Researcher: The target is a WXG100 family type VII secretion target from Pseudobutyrivibrio ruminis.

Target sequence: MADIYGVSGDSSAMNTANVLTTGEDVCAYAKSLSTLLGDFDGVMTSLTSEQMSGYMSESAFNAYSNVKDSLEGYAQQINAVGLSIQSSANNMNAAAQQAGDNIYA

Starting minibinder: NPLLERVDELRTIVEEHLDSVPGIAEGVAEIDEELGDQVLTLARPAASPLFDFLDILDDVIEAQ

Computed backbone of the complex, before any changes:
């Protein structure tokens, strides 16, 4: 009976709230990846100033460059996924509000 | 060695991040399967360089 009023589909209100929460969690995860990159920067800084007394390890610098590129790209793309999910939830809410658009012949 | 201890801490953090990915991807896939697949696909290339880097850091620090 109450569901007939909202004829725009049976996307539950629970799904919409879960979509927003999932989007926020994905964006928070992307932010934590950026923090992890900062932690790696800290180790590289310490290595350069305290542990590089003999010779520079080209392997460590090359591997760090790969990690930086991969992690920055991953964090940016994951954040975009999170924003897309939040946009989907907002579109679902807008569509539900306009559910009065009935099919007409 | 403080740097080795720091590297061990970061290895644990990386493992925790990667352990959380399947749950995040599953939650996303319930909303949009293509987006859930993107979370998994993006995470896989990031994982290998992270562990390779951690292993190289251990070797470099131990050689000092």
């Amino acid at each position: 009976m109450a569901d007939i009023y909202g004829v725009s589909g049976d996307s539950s209100a629970m799904n919409t709230a879960n979509v927003l929460t999932t989007g926020e969690d994905v964006c928070a995860y992307a932010k934590s990846l950026s923090t992890l990159l900062g932690d790696f920067d800290g180790v590289m800084t310490s290595l350069t100033s305290e542990q590089m007394s003999g010779y520079m390890s080209e392997s460590a610098f090359n591997a760090y460059s790969n990690v930086k590129d991969s992690l920055e790209g991953y964090a940016q793309q994951i954040n975009a996924v999170g924003l897309s999910i939040q946009s989907s939830a907002n579109n679902m809410n807008a569509a539900a509000q306009q559910a009065g658009d009935n099919i007409y012949a | 060695n403080p740097l080795l201890e720091r590297v061990d801490e970061l290895r644990t953090i990386v493992e925790e991040h990667l352990d959380s990915v399947p749950g995040i991807a599953e939650g996303v896939a319930e909303i949009d399967e293509e987006l859930g697949d993107q979370v998994l696909t993006l995470a896989r290339p990031a994982a290998s360089p992270l562990f390779d880097f951690l292993d190289i850091l251990d070797d470099v620090i131990e050689a000092q």

Modeller: Every structure and outcome here is computed; none comes from a binding measurement.

Researcher: Do V7Y in the binder's first helix and I56W in its second undermine what the starting design, our reference, does well?

Modeller: Yes, predicted binding falls sharply. The binder's Val7 grazes the target's Val43, and Ile56 rests on the target's Ala63. With both enlarged, the mutant has no reliable docked position. Crowding is plausible, but either substitution could be responsible.

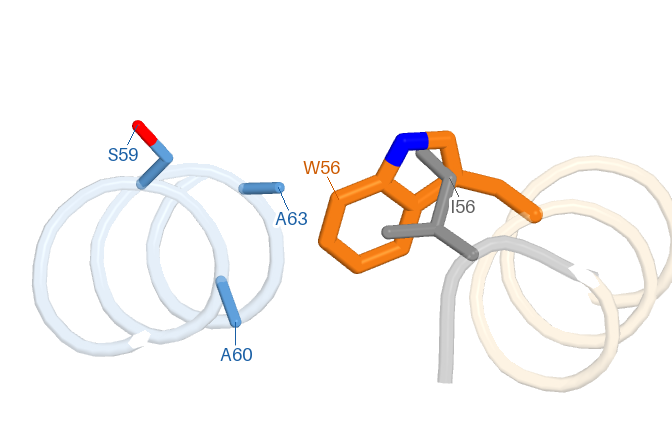
I56W near the target's Ser59, Ala60 and Ala63, with the old side chain gray, the new one orange and target residues blue. Each close-up shows one of several predicted models, with close polar atoms joined by dashes; the description keeps to bonds found in a majority of the models.

Researcher: In your opinion, do L3Y near the binder's N-terminus and L50V in its second helix push affinity up or down?

Modeller: Neither, the predictions suggest, so the reference stays. Tyr3 keeps the target's Leu47 and Gln51 while trading Ser46 for Glu50. Val50 retains the target's Phe40 and adds Val67 and Leu71, but the binder loses packing elsewhere, perhaps offsetting that.

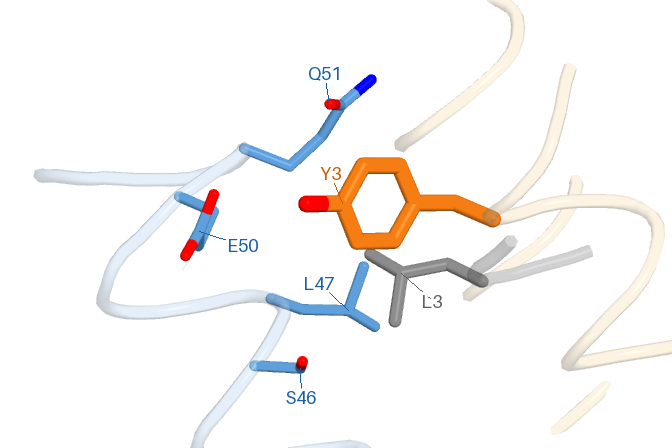
L3Y beside the target's Ser46, Leu47, Glu50 and Gln51.

Researcher: True or false: H17R in the first helix and P49L in the second change binding very little.

Modeller: False; predicted binding improves, and this mutant becomes the reference. Arg17 still lies against the target's Tyr29 and Ser32, though without histidine's Leu33 contact or backbone hydrogen bond to Tyr29. Pro49 only brushes the target's Val67, whereas leucine reaches Ser70 and Tyr74. Leucine also suits a helix better than proline, but the credit belongs to the pair.

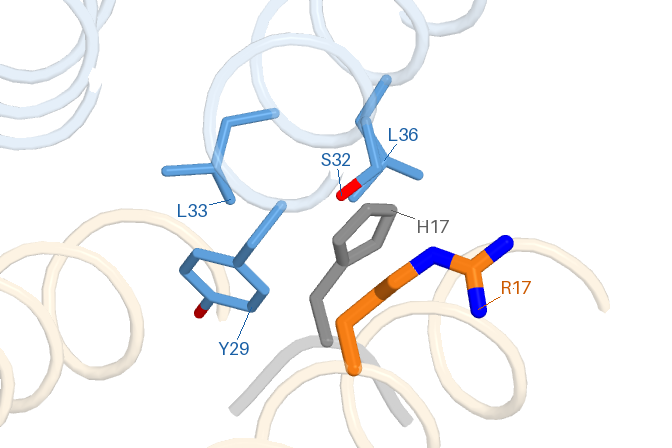
H17R with the target's Tyr29, Ser32, Leu33 and Leu36.

Researcher: Could V21A, in the first helix, weaken the interaction?

Modeller: Unlikely; it is predicted to strengthen it, and we carry it forward. Valine packs against the target's Tyr29, which alanine hardly reaches. Meanwhile the binder's Arg17 gains a backbone hydrogen bond to Tyr29 and contact with the target's Leu33. I infer that the smaller side chain lets this stretch settle more comfortably.

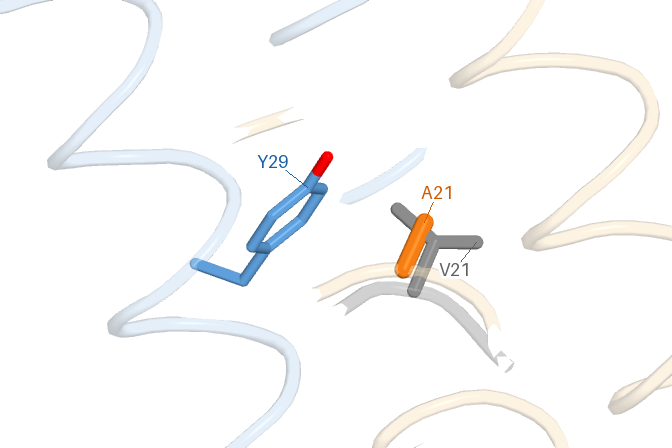
V21A next to the target's Tyr29.

Researcher: Do I13F in the first helix and A43F in the second undermine the reference's fit?

Modeller: Yes, the modelled loss is large, so both are dropped. Position 13 still meets the target's Leu36, and position 43 its Tyr29, so the rings find no new partners. The binder's Arg17 also loses the target's Leu33. One or both sites may lack room for a ring.

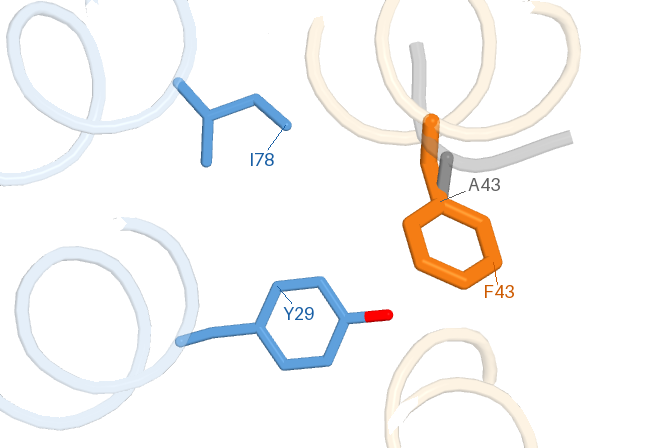
A43F near the target's Tyr29 and Ile78.

Researcher: Which way do A21M and V28L, both in the first helix, push affinity?

Modeller: Far down in the prediction, and neither is kept. Met21 packs on the target's Tyr29, and Leu28 adds the target's Thr22 and Val26 to valine's contact with Ile85. Yet the binder's Arg17 loses the very contacts it gained with V21A. That fits a need for space at 21, although Leu28 may share the blame.

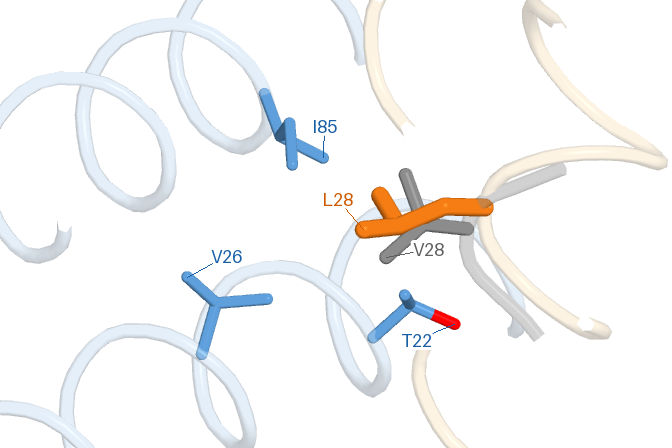
V28L among the target's Thr22, Val26 and Ile85.

Researcher: True or false: I13Y in the first helix with L49A in the second makes little difference.

Modeller: False; predicted binding deteriorates badly, so the reference stands. Tyr13 meets the target's Leu36 just as isoleucine does. Leu49 covers the target's Val67, Ser70 and Leu71, while alanine only skims Val67. The lost packing could matter, but a ring at 13 is again a suspect.

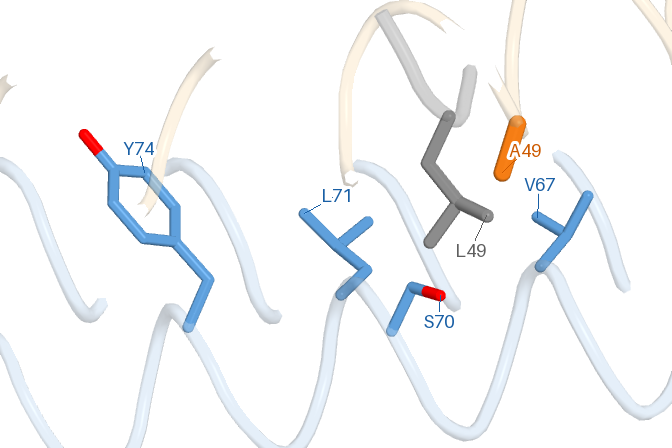
L49A facing the target's Val67, Ser70, Leu71 and Tyr74.

Researcher: Could R6Q in the first helix and L42R in the second weaken the interaction?

Modeller: Unlikely; it is expected to stay similar, and we keep the reference. Gln6 sits closer against the target's Val43 than arginine does. Arg42 preserves leucine's packing on the target's Gln77 and Ile78, adds Tyr74 and hydrogen-bonds to Gln77. Its long carbon stem can presumably stand in for leucine, but the pair brings no net gain.

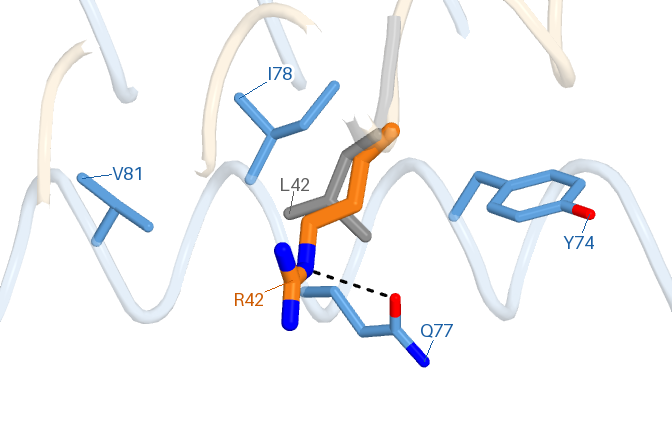
L42R alongside the target's Tyr74, Gln77, Ile78 and Val81.

Researcher: Do S20D in the first helix and Q64N at the C-terminus undermine anything?

Modeller: No, the mutant keeps pace in the predictions, without replacing the reference. Asp20 leans on the target's Tyr29, which serine scarcely touches. Asn64 settles against the target's Met52, where glutamine makes only glancing contacts. Both look like peripheral sites that tolerate these polar swaps.

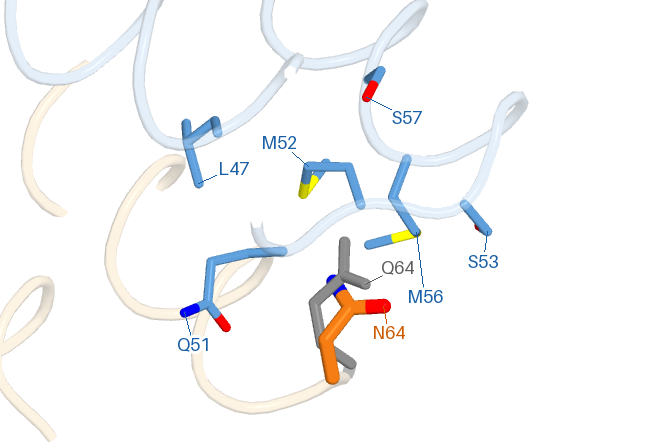
Q64N near the target's Leu47, Gln51, Met52, Ser53, Met56 and Ser57.

Researcher: What's your view of L3D near the N-terminus and F53I in the second helix: affinity up or down?

Modeller: Neither direction, as modelled, so neither is adopted. Asp3 keeps the target's Leu47 but loses Ser46 and brings its negative charge near Glu50. Ile53 holds the target's Phe40, Tyr64 and Val67, giving up phenylalanine's reach to Met44 and Ala63. Both look unfavorable, though new packing elsewhere may compensate.

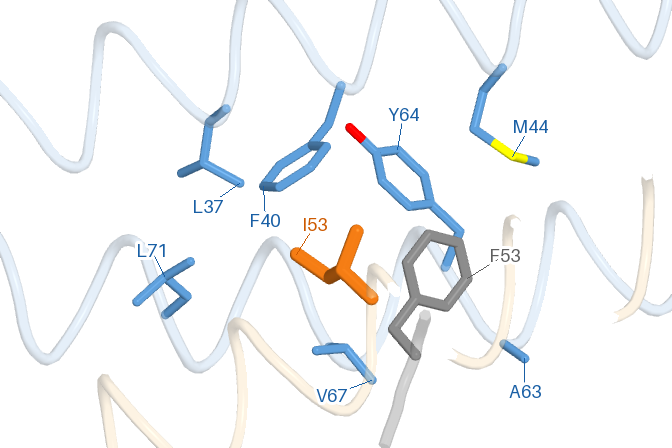
F53I with the target's Leu37, Phe40, Met44, Ala63, Tyr64, Val67 and Leu71.

Researcher: True or false: R17F in the first helix and L50I in the second barely alter binding.

Modeller: True, by prediction, and the reference is unchanged. Phe17 loses arginine's hydrogen bond to the target's Ser32, but keeps the backbone bond to Tyr29 and packs on Tyr29 and Leu33. Nonpolar contact may be replacing polar contact. Ile50 meets the target's Phe40 and Leu71 just as leucine does.

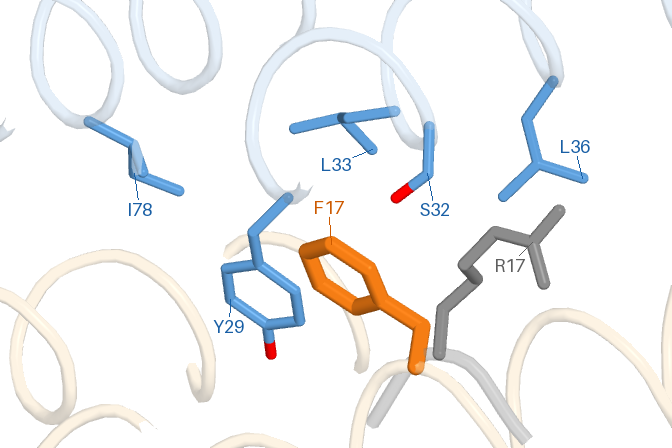
R17F beside the target's Tyr29, Ser32, Leu33, Leu36 and Ile78.

Researcher: Could I31V, late in the first helix, weaken the interaction?

Modeller: Unlikely; computed binding stays similar, so Ile31 remains. The shorter valine keeps the target's Val19 and lets go of Thr22, suggesting that this contact adds little.

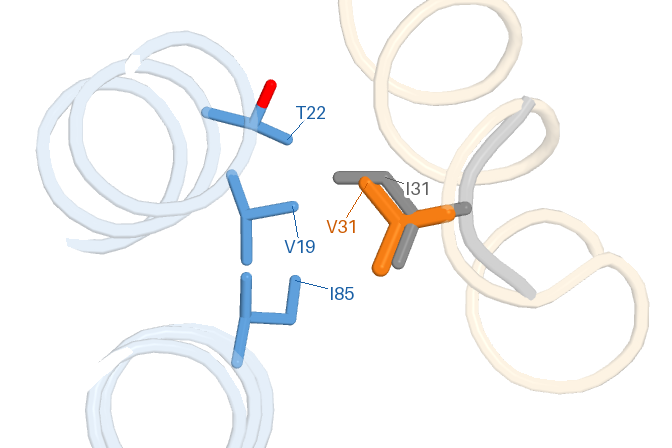
I31V near the target's Val19, Thr22 and Ile85.

Researcher: Does L49T, in the second helix, undermine the reference?

Modeller: No, it is predicted to keep pace, though we retain leucine. Threonine still packs on the target's Val67, while losing Ser70 and Leu71. Leucine's full reach therefore seems dispensable, which casts more suspicion on Tyr13 in the I13Y and L49A mutant.

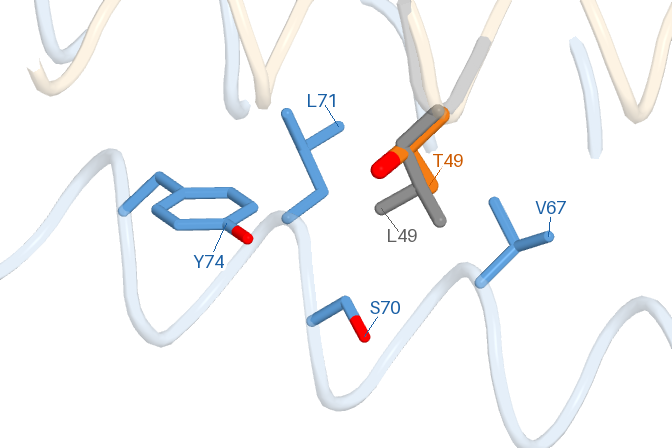
L49T opposite the target's Val67, Ser70, Leu71 and Tyr74.

Researcher: Would you say P45A and I56Y, both in the second helix, push affinity up or down?

Modeller: Up, the predictions say, making this the new reference. Ala45 keeps proline's contact with the target's Tyr74 and may make the helix more regular. Ile56 now only grazes the target's Ala63, while tyrosine packs on both Ala60 and Ala63, whose small side chains plausibly leave room for a ring. We can't split the credit, but an aromatic at 56 can be accommodated, so the earlier failure may reflect V7Y or tryptophan's greater size.

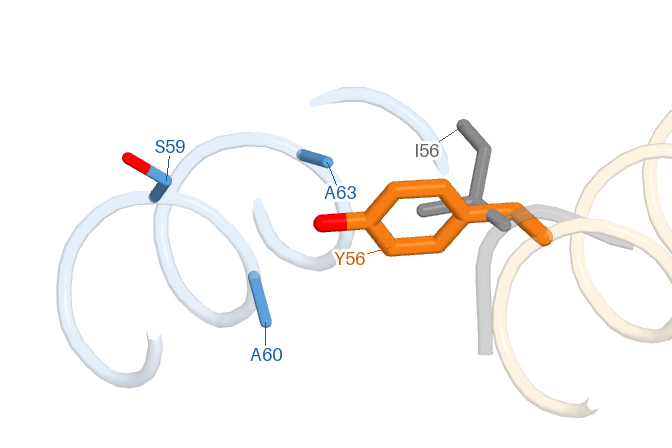
I56Y by the target's Ser59, Ala60 and Ala63.

Researcher: True or false: L49Q and L54Y, both in the second helix, leave binding much as it is.

Modeller: False; modelled binding deteriorates severely, and both are discarded. Gln49 merely brushes the target's Val67, Ser70, Leu71 and Tyr74, all of which leucine packs against. Leu54 touches the target's Phe40, but tyrosine finds no lasting partner. Since threonine is tolerated at 49, polarity alone seems an insufficient explanation; losing Val67 or Phe40 packing may matter more.

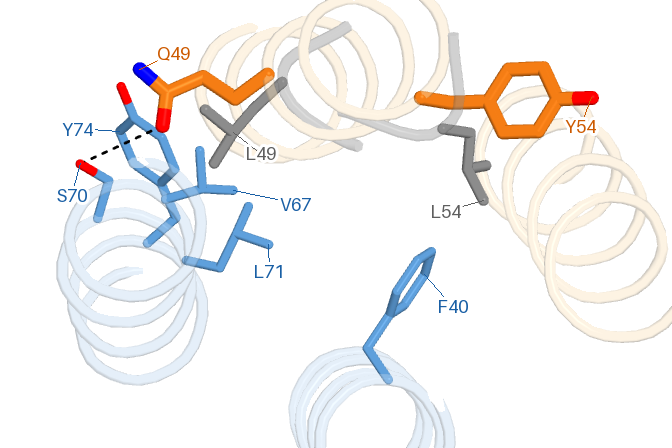
L49Q and L54Y with the target's Phe40, Val67, Ser70, Leu71 and Tyr74.

Researcher: Could L10V in the first helix, together with F53I in the second, weaken the interaction?

Modeller: Yes, it likely weakens it greatly, as predicted, so the reference holds. Leu10 spans the target's Asp39, Phe40 and Val43; valine reaches only Phe40, which the binder's Val14 loses. Ile53 again gives up the target's Met44 and Ala63. F53I is tolerated alongside L3D in an earlier reference, so I suspect L10V, or the combined thinning around Phe40.

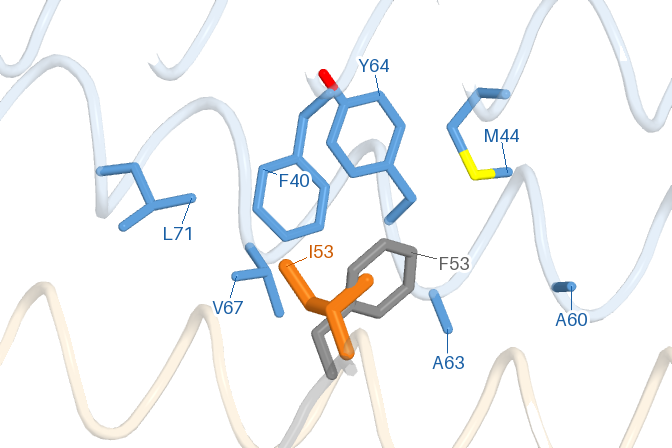
F53I amid the target's Phe40, Met44, Ala60, Ala63, Tyr64, Val67 and Leu71.

Researcher: Do I24R in the first helix and L57F in the second undermine the reference?

Modeller: Yes, predicted binding drops, and neither is kept. Ile24 packs on the target's Asp25, Val26 and Tyr29; arginine keeps only Tyr29 and forms no salt bridge with Asp25. Phe57 adds the target's Val43 and Leu47 to leucine's Met44 contact. The loss at 24 may outweigh that, or the ring may crowd its site.

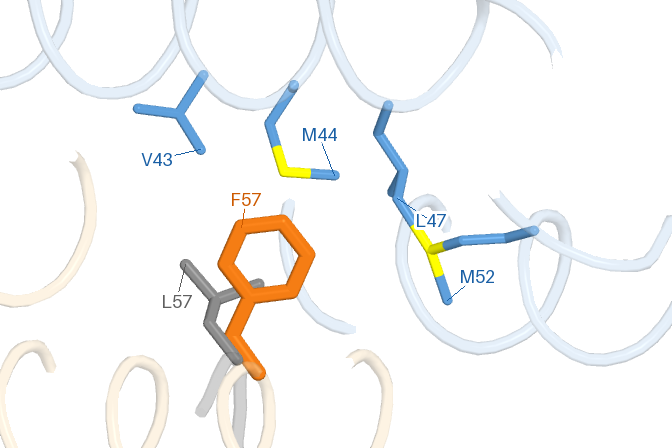
L57F against the target's Val43, Met44, Leu47 and Met52.

Researcher: And your opinion of S20F in the first helix with F53I in the second: up or down?

Modeller: Down, as computed, so we stay with the reference. Ser20 grazes the target's Tyr29, while Phe20 has no stable contact and may leave a greasy ring exposed. Ile53 once more loses the target's Met44 and Ala63. Either could contribute.

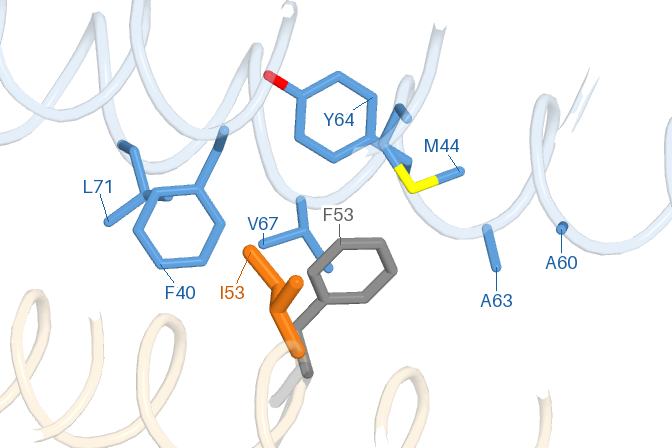
F53I facing the target's Phe40, Met44, Ala60, Ala63, Tyr64, Val67 and Leu71.

Researcher: Which design comes out best overall?

Modeller: The one carrying H17R, V21A, P45A, P49L and I56Y. It is predicted to bind far better than the start, with a confidently modelled interface.

Final sequence: NPLLERVDELRTIVEERLDSAPGIAEGVAEIDEELGDQVLTLARAAASLLFDFLDYLDDVIEAQ

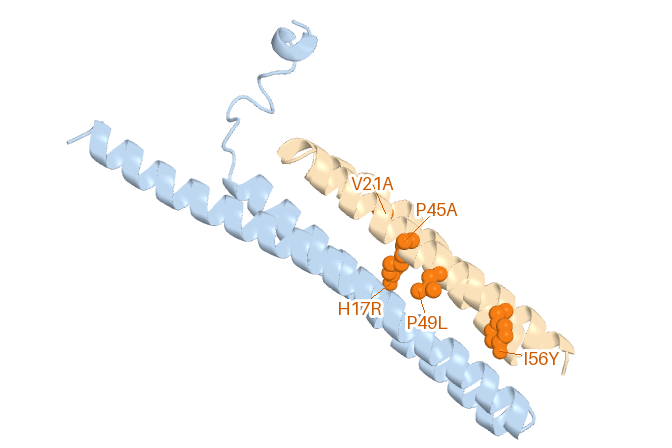
The final complex, with the target pale blue, the binder pale orange and side chains that differ from the start as orange spheres.

Researcher: What does this target want from a binder?

Modeller: The predictions favor two helices presenting a closely fitted, mostly nonpolar face. The binder's Leu10, Val14, Leu50, Phe53 and Leu54 gather around the target's Phe40. Leucine looks safest at 10 and 54, and phenylalanine at 53, while 50 accepts other branched nonpolar residues. Position 49 seems to need a side chain that packs on the target's Val67, as leucine and threonine do.

Near the target's Tyr29, they favor alanine at binder position 21, isoleucine at 24, and arginine or phenylalanine at 17. Alanine at 45 together with tyrosine at 56, over the target's Ala60 and Ala63, is also favored. Binder positions 3, 6, 31, 42 and 64 tolerate the changes tried.

They argue against rings at binder positions 7, 13, 20, 43 and 54, added bulk at 21 and 28, shortening at 10 and arginine at 24, though each warning rests on paired substitutions. Extra contact alone is a poor guide: the clearest isolated gain in predicted binding comes from making a side chain smaller.